Reshaping a nanobody against a DeoR/GntR family regulator

The starting design was a 122-residue nanobody that sat across the strands of its target, with its CDR loops on a largely hydrophobic patch and its framework along the C-terminal tail. The target was a DeoR/GntR family transcriptional regulator from Enterobacteriaceae, possibly just one domain of it. All structures and binding effects here were computed rather than measured, and they could be mistaken.

Target sequence: MADFRADYLVTSVGAIESDGALMEFDVNEANVVKTMMAHARNILLVADHTKYHASAAVEIGNVAQVTALFTDELPPAALKSRLQDSQIEIILPQEDA

Starting nanobody: QVQLVESGGGSVQAGGSLRLSCAASGSTSSILVIGWYRQAPGKQRELVAAIFFNGFTIYADFVKGRFTISRDNAKNTVYLQMNSLKPEDTAVYYCKAIAPKDDTRSRLESYWGQGTQVTVSS

Backbone model:
């Protein structure tokens, strides 16, 4: 593999449940994302805080599949603990040494 | 190893424009995302904008369409075009790159530039 970037998928989701389930609103979009996630070695998930409180019906995967979460706020405590237990990096817009 | 050098900062009157540059060197083909952060005195560094290797971009809410992030892959350089500048945009602007630490567990590592000062006078 000559290019590390070929092993990475950048994607978003409609909602993230406290148990780590990744959700989408639209079945067609869900099928596309699910297929892409199945072929990616590493997943970079981009999701703002509205995704922690959104309601969507179609499950596409789990945060356990994610390499890093790029977000604007820390997830709610239960989800945060699950991400940390799975060694998923949480990348916030505010950084302090 | 990735090294980042910011340039393009300076002083400008409110309403003016500046273009920041972040030149990357080293293992640049492994960079997954490059972003701009800013830090005003007494505040935390905050994200301004970021661009992913696939072209996906994100912007902080306070940008409100005034700034544009872009990339020139041939020069390994990311730009931040800042228009309609306001005094509250005064800060040190830092470039940050995120790349894989190694090819094992997909751990990520962050690299920071030294920063460039932007000062907007009323």
């Amino acid at each position: 593999m000559a290019d590390f970037r070929a092993d990475y998928l950048v994607t978003s989701v409609g909602a993230i449940e406290s148990d780590g389930a990744l959700m989408e609103f639209d079945v067609n979009e869900a099928n596309v994302v699910k297929t892409m996630m199945a072929h990616a070695r590493n997943i970079l998930l981009v999701a703002d805080h509205t995704k922690y409180h959104a309601s969507a019906a179609v499950e596409i995967g789990n945060v356990a599949q994610v390499t890093a979460l790029f977000t604007d706020e820390l997830p709610p405590a239960a989800l945060k603990s699950r991400l940390q237990d799975s060694q998923i990096e949480i990348i916030l817009p505010q950084e302090d040494a | 190893q990735v090294q980042l050098v910011e340039s393009g900062g300076g002083s400008v009157q409110a309403g003016g424009s500046l273009r920041l540059s972040c030149a990357a060197s080293g293992s640049t083909s492994s960079i997954l995302v490059i972003g701009w952060y800013r830090q005003a005195p007494g505040k935390q560094r905050e994200l301004v904008a970021a661009i992913f290797f696939n072209g996906f971009t994100i912007y902080a809410d306070f940008v409100k369409g005034r700034f544009t992030i872009s990339r020139d892959n041939a020069k390994n350089t990311v730009y931040l075009q800042m228009n309609s500048l306001k005094p509250e945009d005064t800060a040190v602007y830092y470039c940050k790159a995120i790349a894989p630490k190694d090819d094992t567990r997909s751990r990520l590592e962050s690299y920071w530039g030294q920063g460039t000062q932007v000062t907007v006078s009323s």

Numbering runs sequentially along each chain, without an antibody scheme. In CDR1, L32 lay against the target's Y8 and L44, and V33 against its F70. In CDR2, F52 covered the target's V10, V46 and F70, while F53 met its R5, Y8 and V10. From CDR3, I98 reached the target's F70 and I91, and P100 its Y8. Framework residues R45 and L47 made backbone hydrogen bonds with the tail's E95 and P93, and the binder's K96 formed a salt bridge with that same E95.

Each variant was built on the best design so far, the current lead, and compared with it. All substitutions were in the nanobody.

1. T104→N was predicted to strengthen binding. Neither threonine nor asparagine at this CDR3 position kept a lasting contact with the target, but the neighbouring R105 came to rest against the target's F4. Asparagine tolerates backbone shapes that the branched threonine disfavors, so it may have let the loop settle differently. This variant became the current lead.

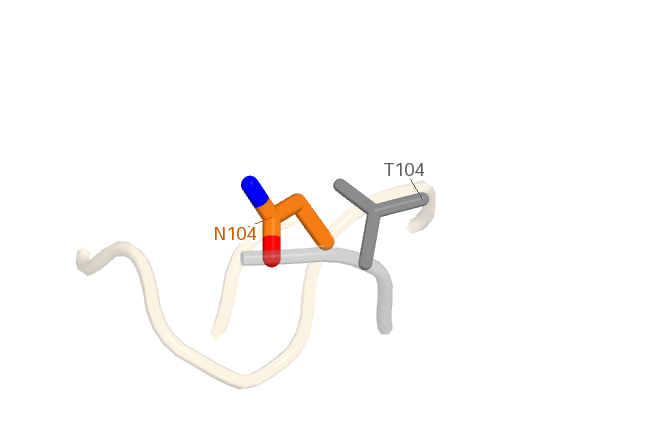
T104→N, with no target residue near enough to draw; close-ups show the old side chain in gray, the new in orange and target residues in blue. Only one of the repeated predictions is pictured each time, with dashes for its possible hydrogen bonds; the text counts only contacts that most of the models share.

2. With V33→I and P100→T made together, predicted binding was severely compromised. In CDR1, V33 had sat against the target's F70, which the larger isoleucine only grazed. In CDR3, threonine kept proline's contact with the target's Y8. The binder's I98 lost F70 as L47 and I58 picked it up, and T28 and I31 lost backbone hydrogen bonds to the target's R5. Extra bulk or a less rigid loop may have shifted the fit, but the two effects could not be separated.

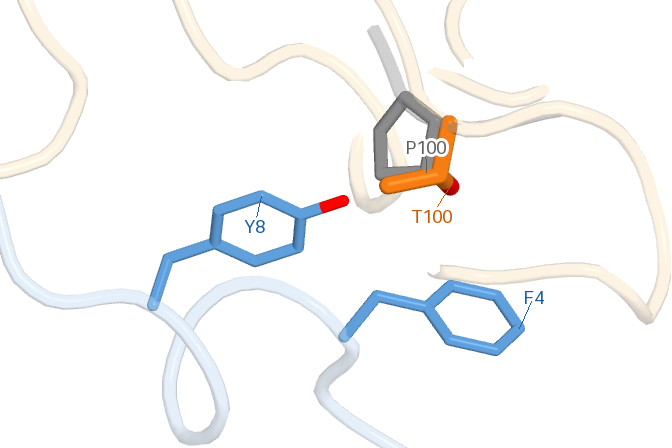
P100→T beside the target's F4 and Y8.

3. Swapping in S29→D left the nanobody an about equally good binder in the prediction. This CDR1 residue hydrogen-bonded to the target's R5 through its backbone both before and after. A backbone bond can survive a change of side chain, and the new negative charge formed no salt bridge with the arginine. The lead kept its serine.

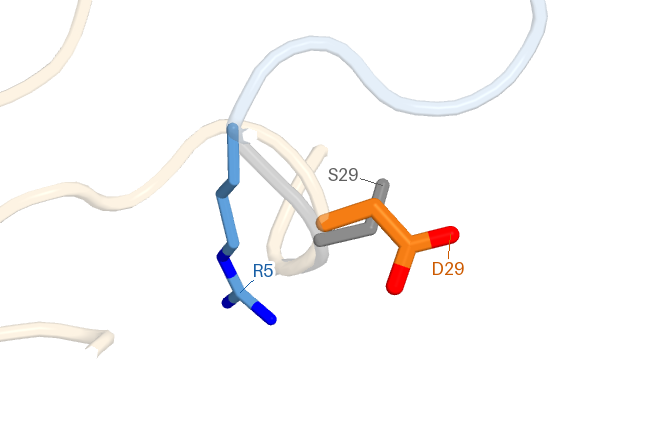
S29→D next to the target's R5.

4. R107→H rendered the binder less potent in the model. From CDR3, the arginine had donated a hydrogen bond to the backbone of the target's Q87, whereas histidine made no consistent contact. Being shorter and mostly uncharged, it probably could not reach and hold that loop.

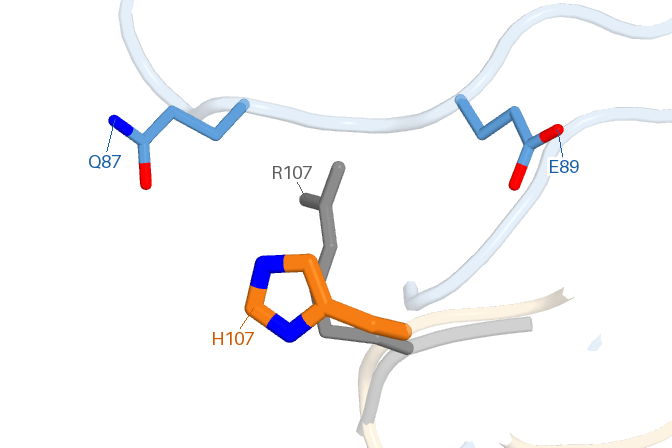
R107→H with the target's Q87 and E89.

5. The variant carrying F52→I and F53→L was predicted to perform far worse than the current lead. These CDR2 phenylalanines had together covered the target's R5, Y8, V10, V46 and F70, and without them the nanobody could not be placed reliably on the target. Both replacements were still hydrophobic, which suggested that the patch needed the breadth of at least one of the rings.

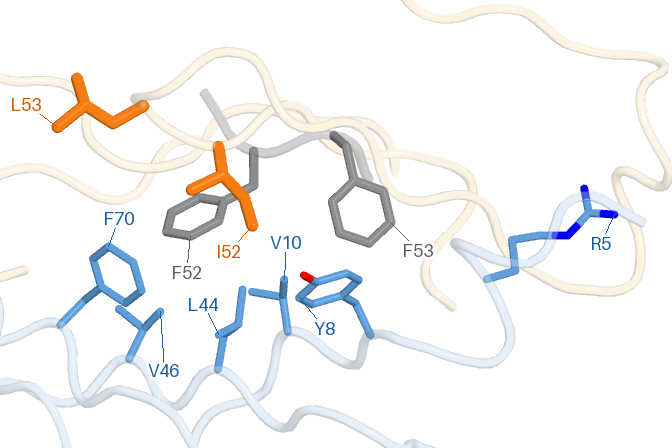
F52→I and F53→L among the target's R5, Y8, V10, L44, V46 and F70.

6. S30→V left computed binding essentially as it was. Serine in CDR1 had touched the target's F4, and valine touched both F4 and R5. Meanwhile, the binder's T28, S29 and I31 lost their backbone hydrogen bonds to R5. Either the added packing offset that loss or those bonds mattered little, and the substitution was not kept.

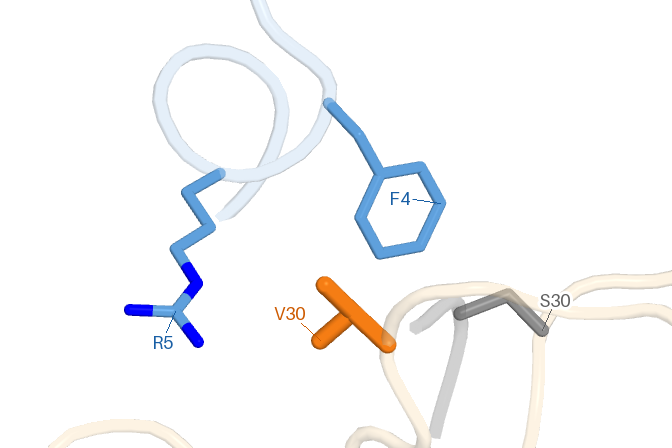
S30→V alongside the target's F4 and R5.

7. Making F53→D and L108→N was expected to compromise binding badly. F53 had rested on the target's R5, Y8 and V10, while L108 in CDR3 had brushed its L44, A68, E89 and I91. The variant had no trustworthy docked position. Both substitutions put polar groups against largely nonpolar surface, where shedding water is costly, so either could have been responsible.

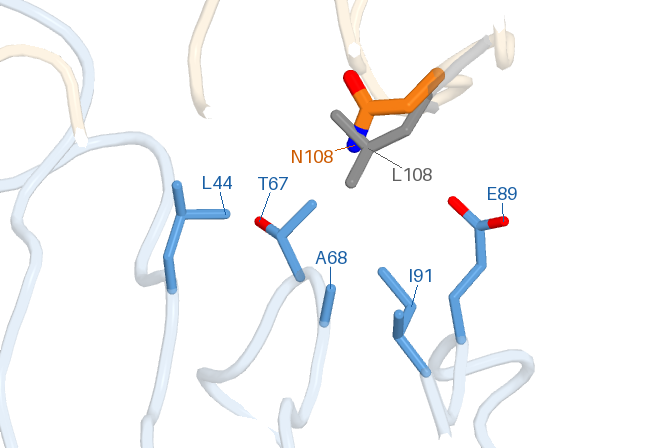
L108→N laid onto the earlier design's pose, with the target's L44, T67, A68, E89 and I91.

8. Swapping in R105→P gave a binder predicted to be about as good as the current lead. This CDR3 arginine had leaned on the target's F4 and D7, hydrogen-bonded to the F4 backbone and formed a salt bridge with D7. Proline kept only the position's backbone hydrogen bond to the target's Y8. The side-chain contacts were apparently dispensable, or proline made up for them by stiffening the loop. The lead retained its arginine.

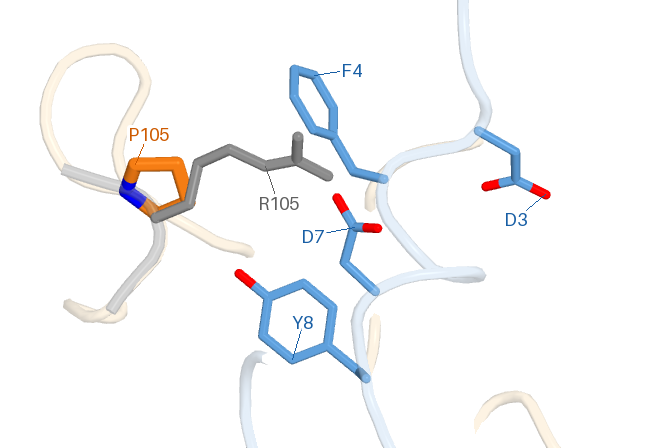
R105→P near the target's D3, F4, D7 and Y8.

9. L32→Y made the nanobody a much less potent binder in the prediction. The CDR1 leucine had nestled against the target's Y8 and L44, and with tyrosine no dependable binding arrangement emerged. A longer, rigid ring tipped with a hydroxyl was probably too much for a space that suited leucine.

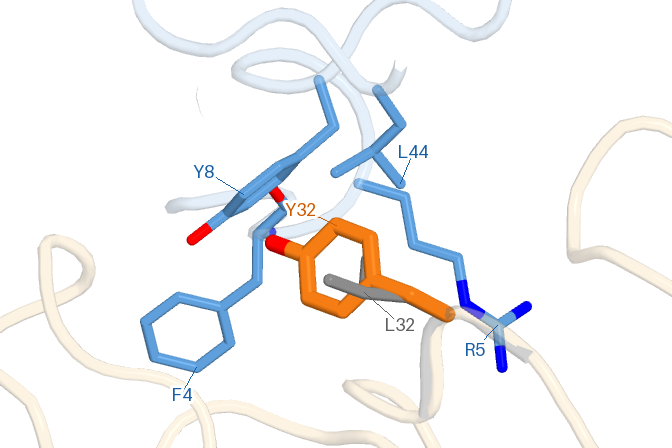
L32→Y laid onto the earlier design's pose, with the target's F4, R5, Y8 and L44.

10. The F53→S variant fell far behind the current lead in predicted binding. Where phenylalanine had spanned the target's R5, Y8 and V10, serine only skimmed V10. The binder's F52, N54 and F56 found new contacts with the target's L44, V10 backbone and T11, respectively, while CDR1 lost its backbone hydrogen bonds to R5. Since variant 6 had tolerated losing those bonds, the missing ring was the likelier cause. That also fitted the results of both earlier pairs that removed F53.

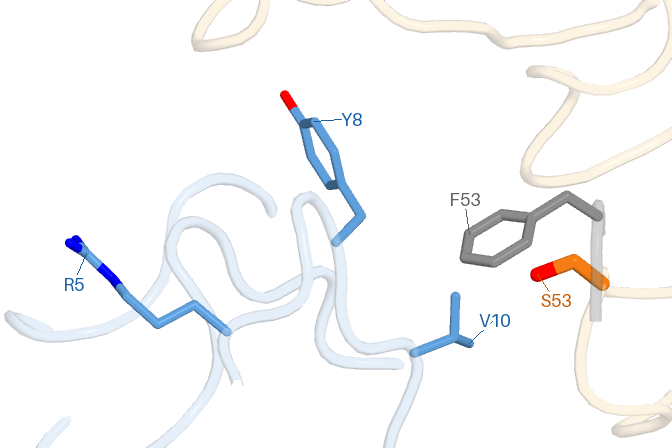
F53→S facing the target's R5, Y8 and V10.

11. Together, F52→M and S106→D weakened modelled binding. Methionine reached the same target residues as phenylalanine had, V10, V46 and F70. In CDR3, the aspartate lost serine's faint contact with the target's N42 and T67. The binder's F56 gained the target's T11, and I58 gained V46 and F70, yet the variant still trailed. A flexible methionine may have filled the site less well than a ring, though the added charge could also have been the cost.

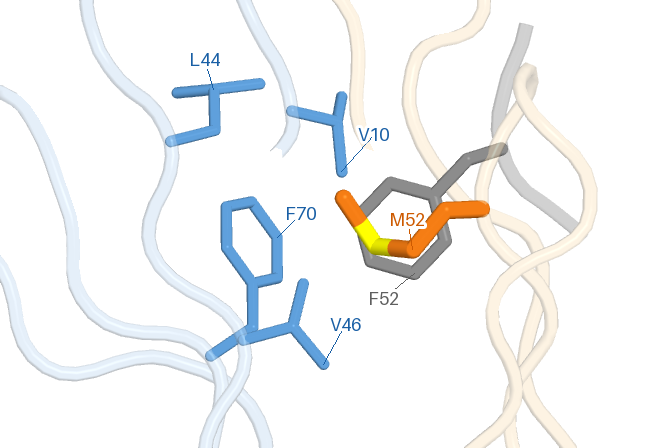
F52→M over the target's V10, L44, V46 and F70.

12. With F56→T and R107→K in place, predicted binding improved. In CDR2, threonine gave up phenylalanine's contact with the target's V46 and only lightly touched V10. Lysine preserved the hydrogen bond to the target's Q87 backbone that histidine had lost, consistent with a need for a long, positive donor. The binder's R105 also stopped leaning on the target's D7, though their salt bridge remained. The contacts did not explain the gain, and neither substitution was tested alone. Both were carried forward in the new current lead.

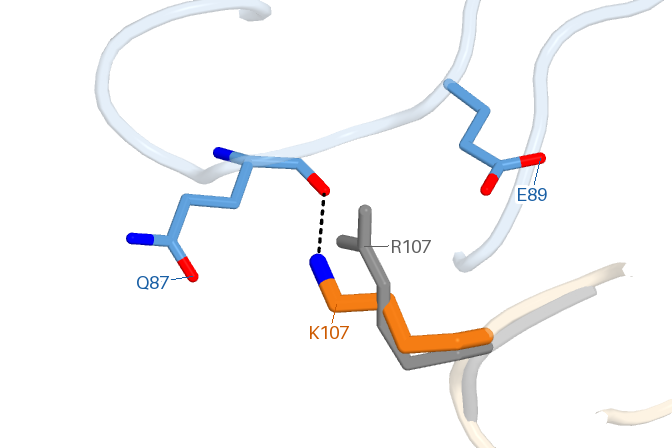
R107→K with the target's Q87 and E89.

13. Swapping in N54→S and L108→A left a far weaker binder by prediction. N54 in CDR2 had rested against the target's V10, and L108 against its E89. With both shortened, the model could not settle on how the proteins met. This was the second pair to replace L108 and lose the pose, hinting that its bulk mattered, although each time a CDR2 contact had changed too.

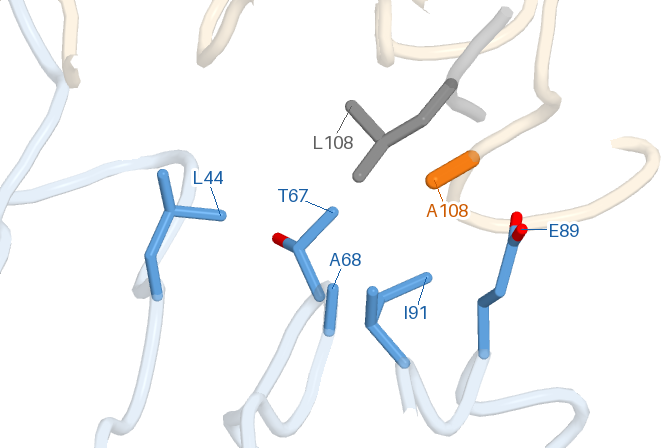
L108→A near the target's L44, T67, A68, E89 and I91.

14. S29→D with N54→D rendered the binder neither more nor less potent in the model. Position 29 went from a glancing touch on the target's F4 to a backbone hydrogen bond with its R5. D54 kept asparagine's contact with the target's V10, which the binder's T56 now joined. Aspartate is nearly the same shape as asparagine, so shape may have counted for more than charge at 54. Neither substitution was adopted.

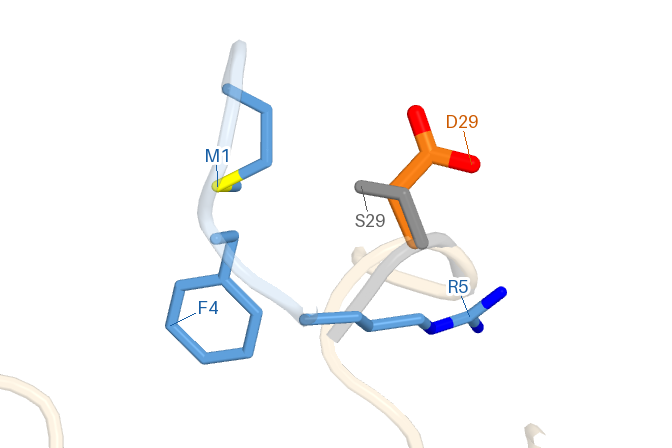
S29→D beside the target's M1, F4 and R5.

15. The R105→I variant was predicted to bind less well than the current lead. Isoleucine kept the backbone hydrogen bond to the target's Y8 and lay against its F4 and D7, but the salt bridge to D7 was gone. Proline had lost that bridge without penalty, so its absence was an incomplete explanation. A branched, greasy side chain may have suited the loop, or the neighbouring aspartate, poorly.

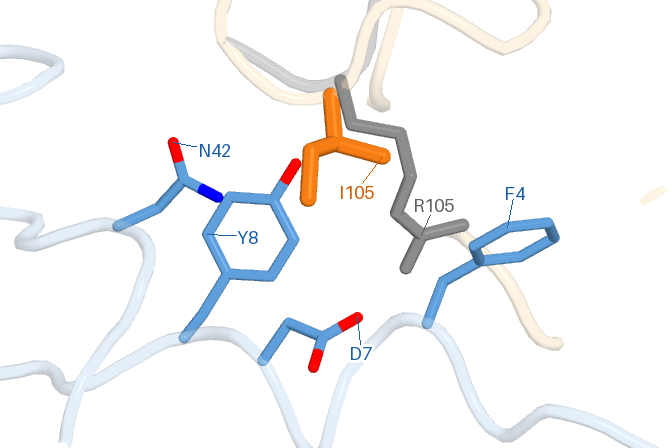
R105→I among the target's F4, D7, Y8 and N42.

16. T57→I and R105→P left predicted binding about where it stood. Position 57 in CDR2 stayed clear of the target with either side chain. Proline again dropped the salt bridge to the target's D7 and kept the backbone bond to its Y8, supporting the idea that the bridge was optional. The current lead was unchanged.

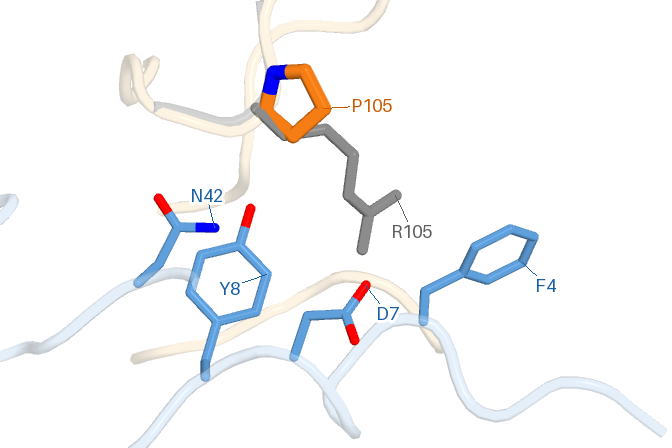
R105→P with the target's F4, D7, Y8 and N42.

17. With S29→D and D103→G, binding was expected to be largely untouched. D29 again exchanged a faint contact with the target's F4 for a backbone hydrogen bond to its R5. In this lead, D103 in CDR3 had no persistent target contact, and neither did glycine, so there was probably little to lose. The pair was not carried forward.

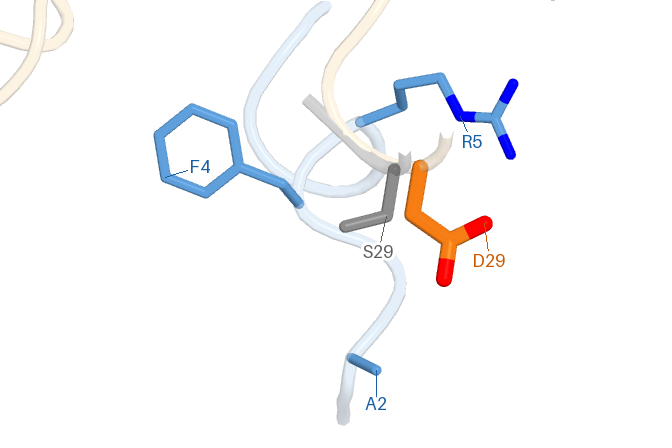
S29→D near the target's A2, F4 and R5.

18. Swapping in N54→A and I58→F produced a weaker predicted binder. Alanine lost asparagine's contact with the target's V10. Also in CDR2, I58 had only brushed the target's V46, whereas phenylalanine spread over V46, D48, T71 and D72. The binder's I98 and R105 gained packing with the target's I91 and D7, but its D61 came close to the target's D72, pairing two negative charges. That repulsion or the lost V10 contact may have outweighed the broader footprint.

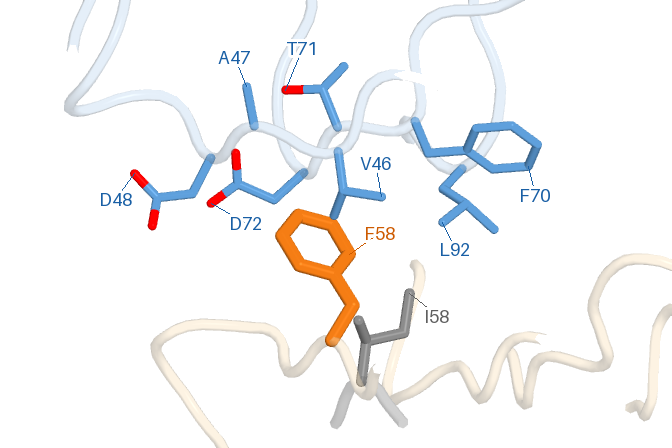
I58→F with the target's V46, D48, F70, T71 and D72.

The best design overall was variant 12, carrying T104→N, F56→T and R107→K. It was predicted to bind better than the starting nanobody, with moderate confidence in the modelled interface.

Final nanobody: QVQLVESGGGSVQAGGSLRLSCAASGSTSSILVIGWYRQAPGKQRELVAAIFFNGTTIYADFVKGRFTISRDNAKNTVYLQMNSLKPEDTAVYYCKAIAPKDDNRSKLESYWGQGTQVTVSS

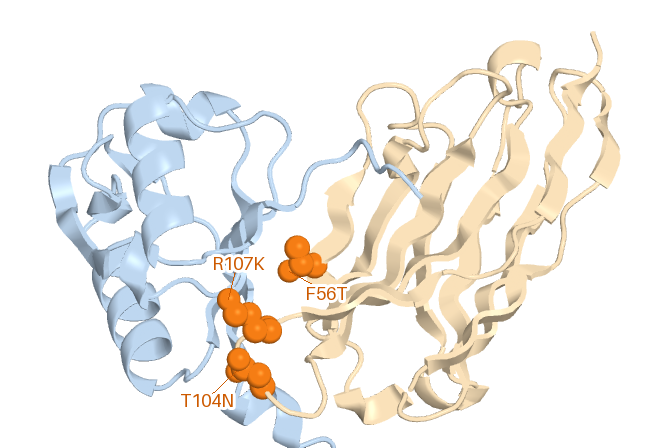
The final complex, with the target in pale blue, the binder in pale orange and the side chains that differ from the start as orange spheres.

For this target, the predictions favored well-fitted hydrophobic cover over its Y8, V10, L44, V46 and F70. On the binder, the clearest preferences were phenylalanine at 53 and leucine rather than a bulky aromatic at 32. Paired substitutions gave less certain support for keeping F52, V33, P100 and L108, and for an asparagine-sized residue at 54. The binder's framework and K96 held the target's tail throughout the move from start to final design, but were never varied.

Around that core, the predictions favored a long, positive donor at binder position 107 for the target's Q87 backbone, asparagine at 104, and arginine or proline rather than isoleucine at 105. Position 56 did not need a ring, and 29, 30, 57 and 103 tolerated the changes tried. They argued against shrinking the core side chains, making them polar or overfilling their sites, and more tentatively against bringing a negative charge near the target's D72.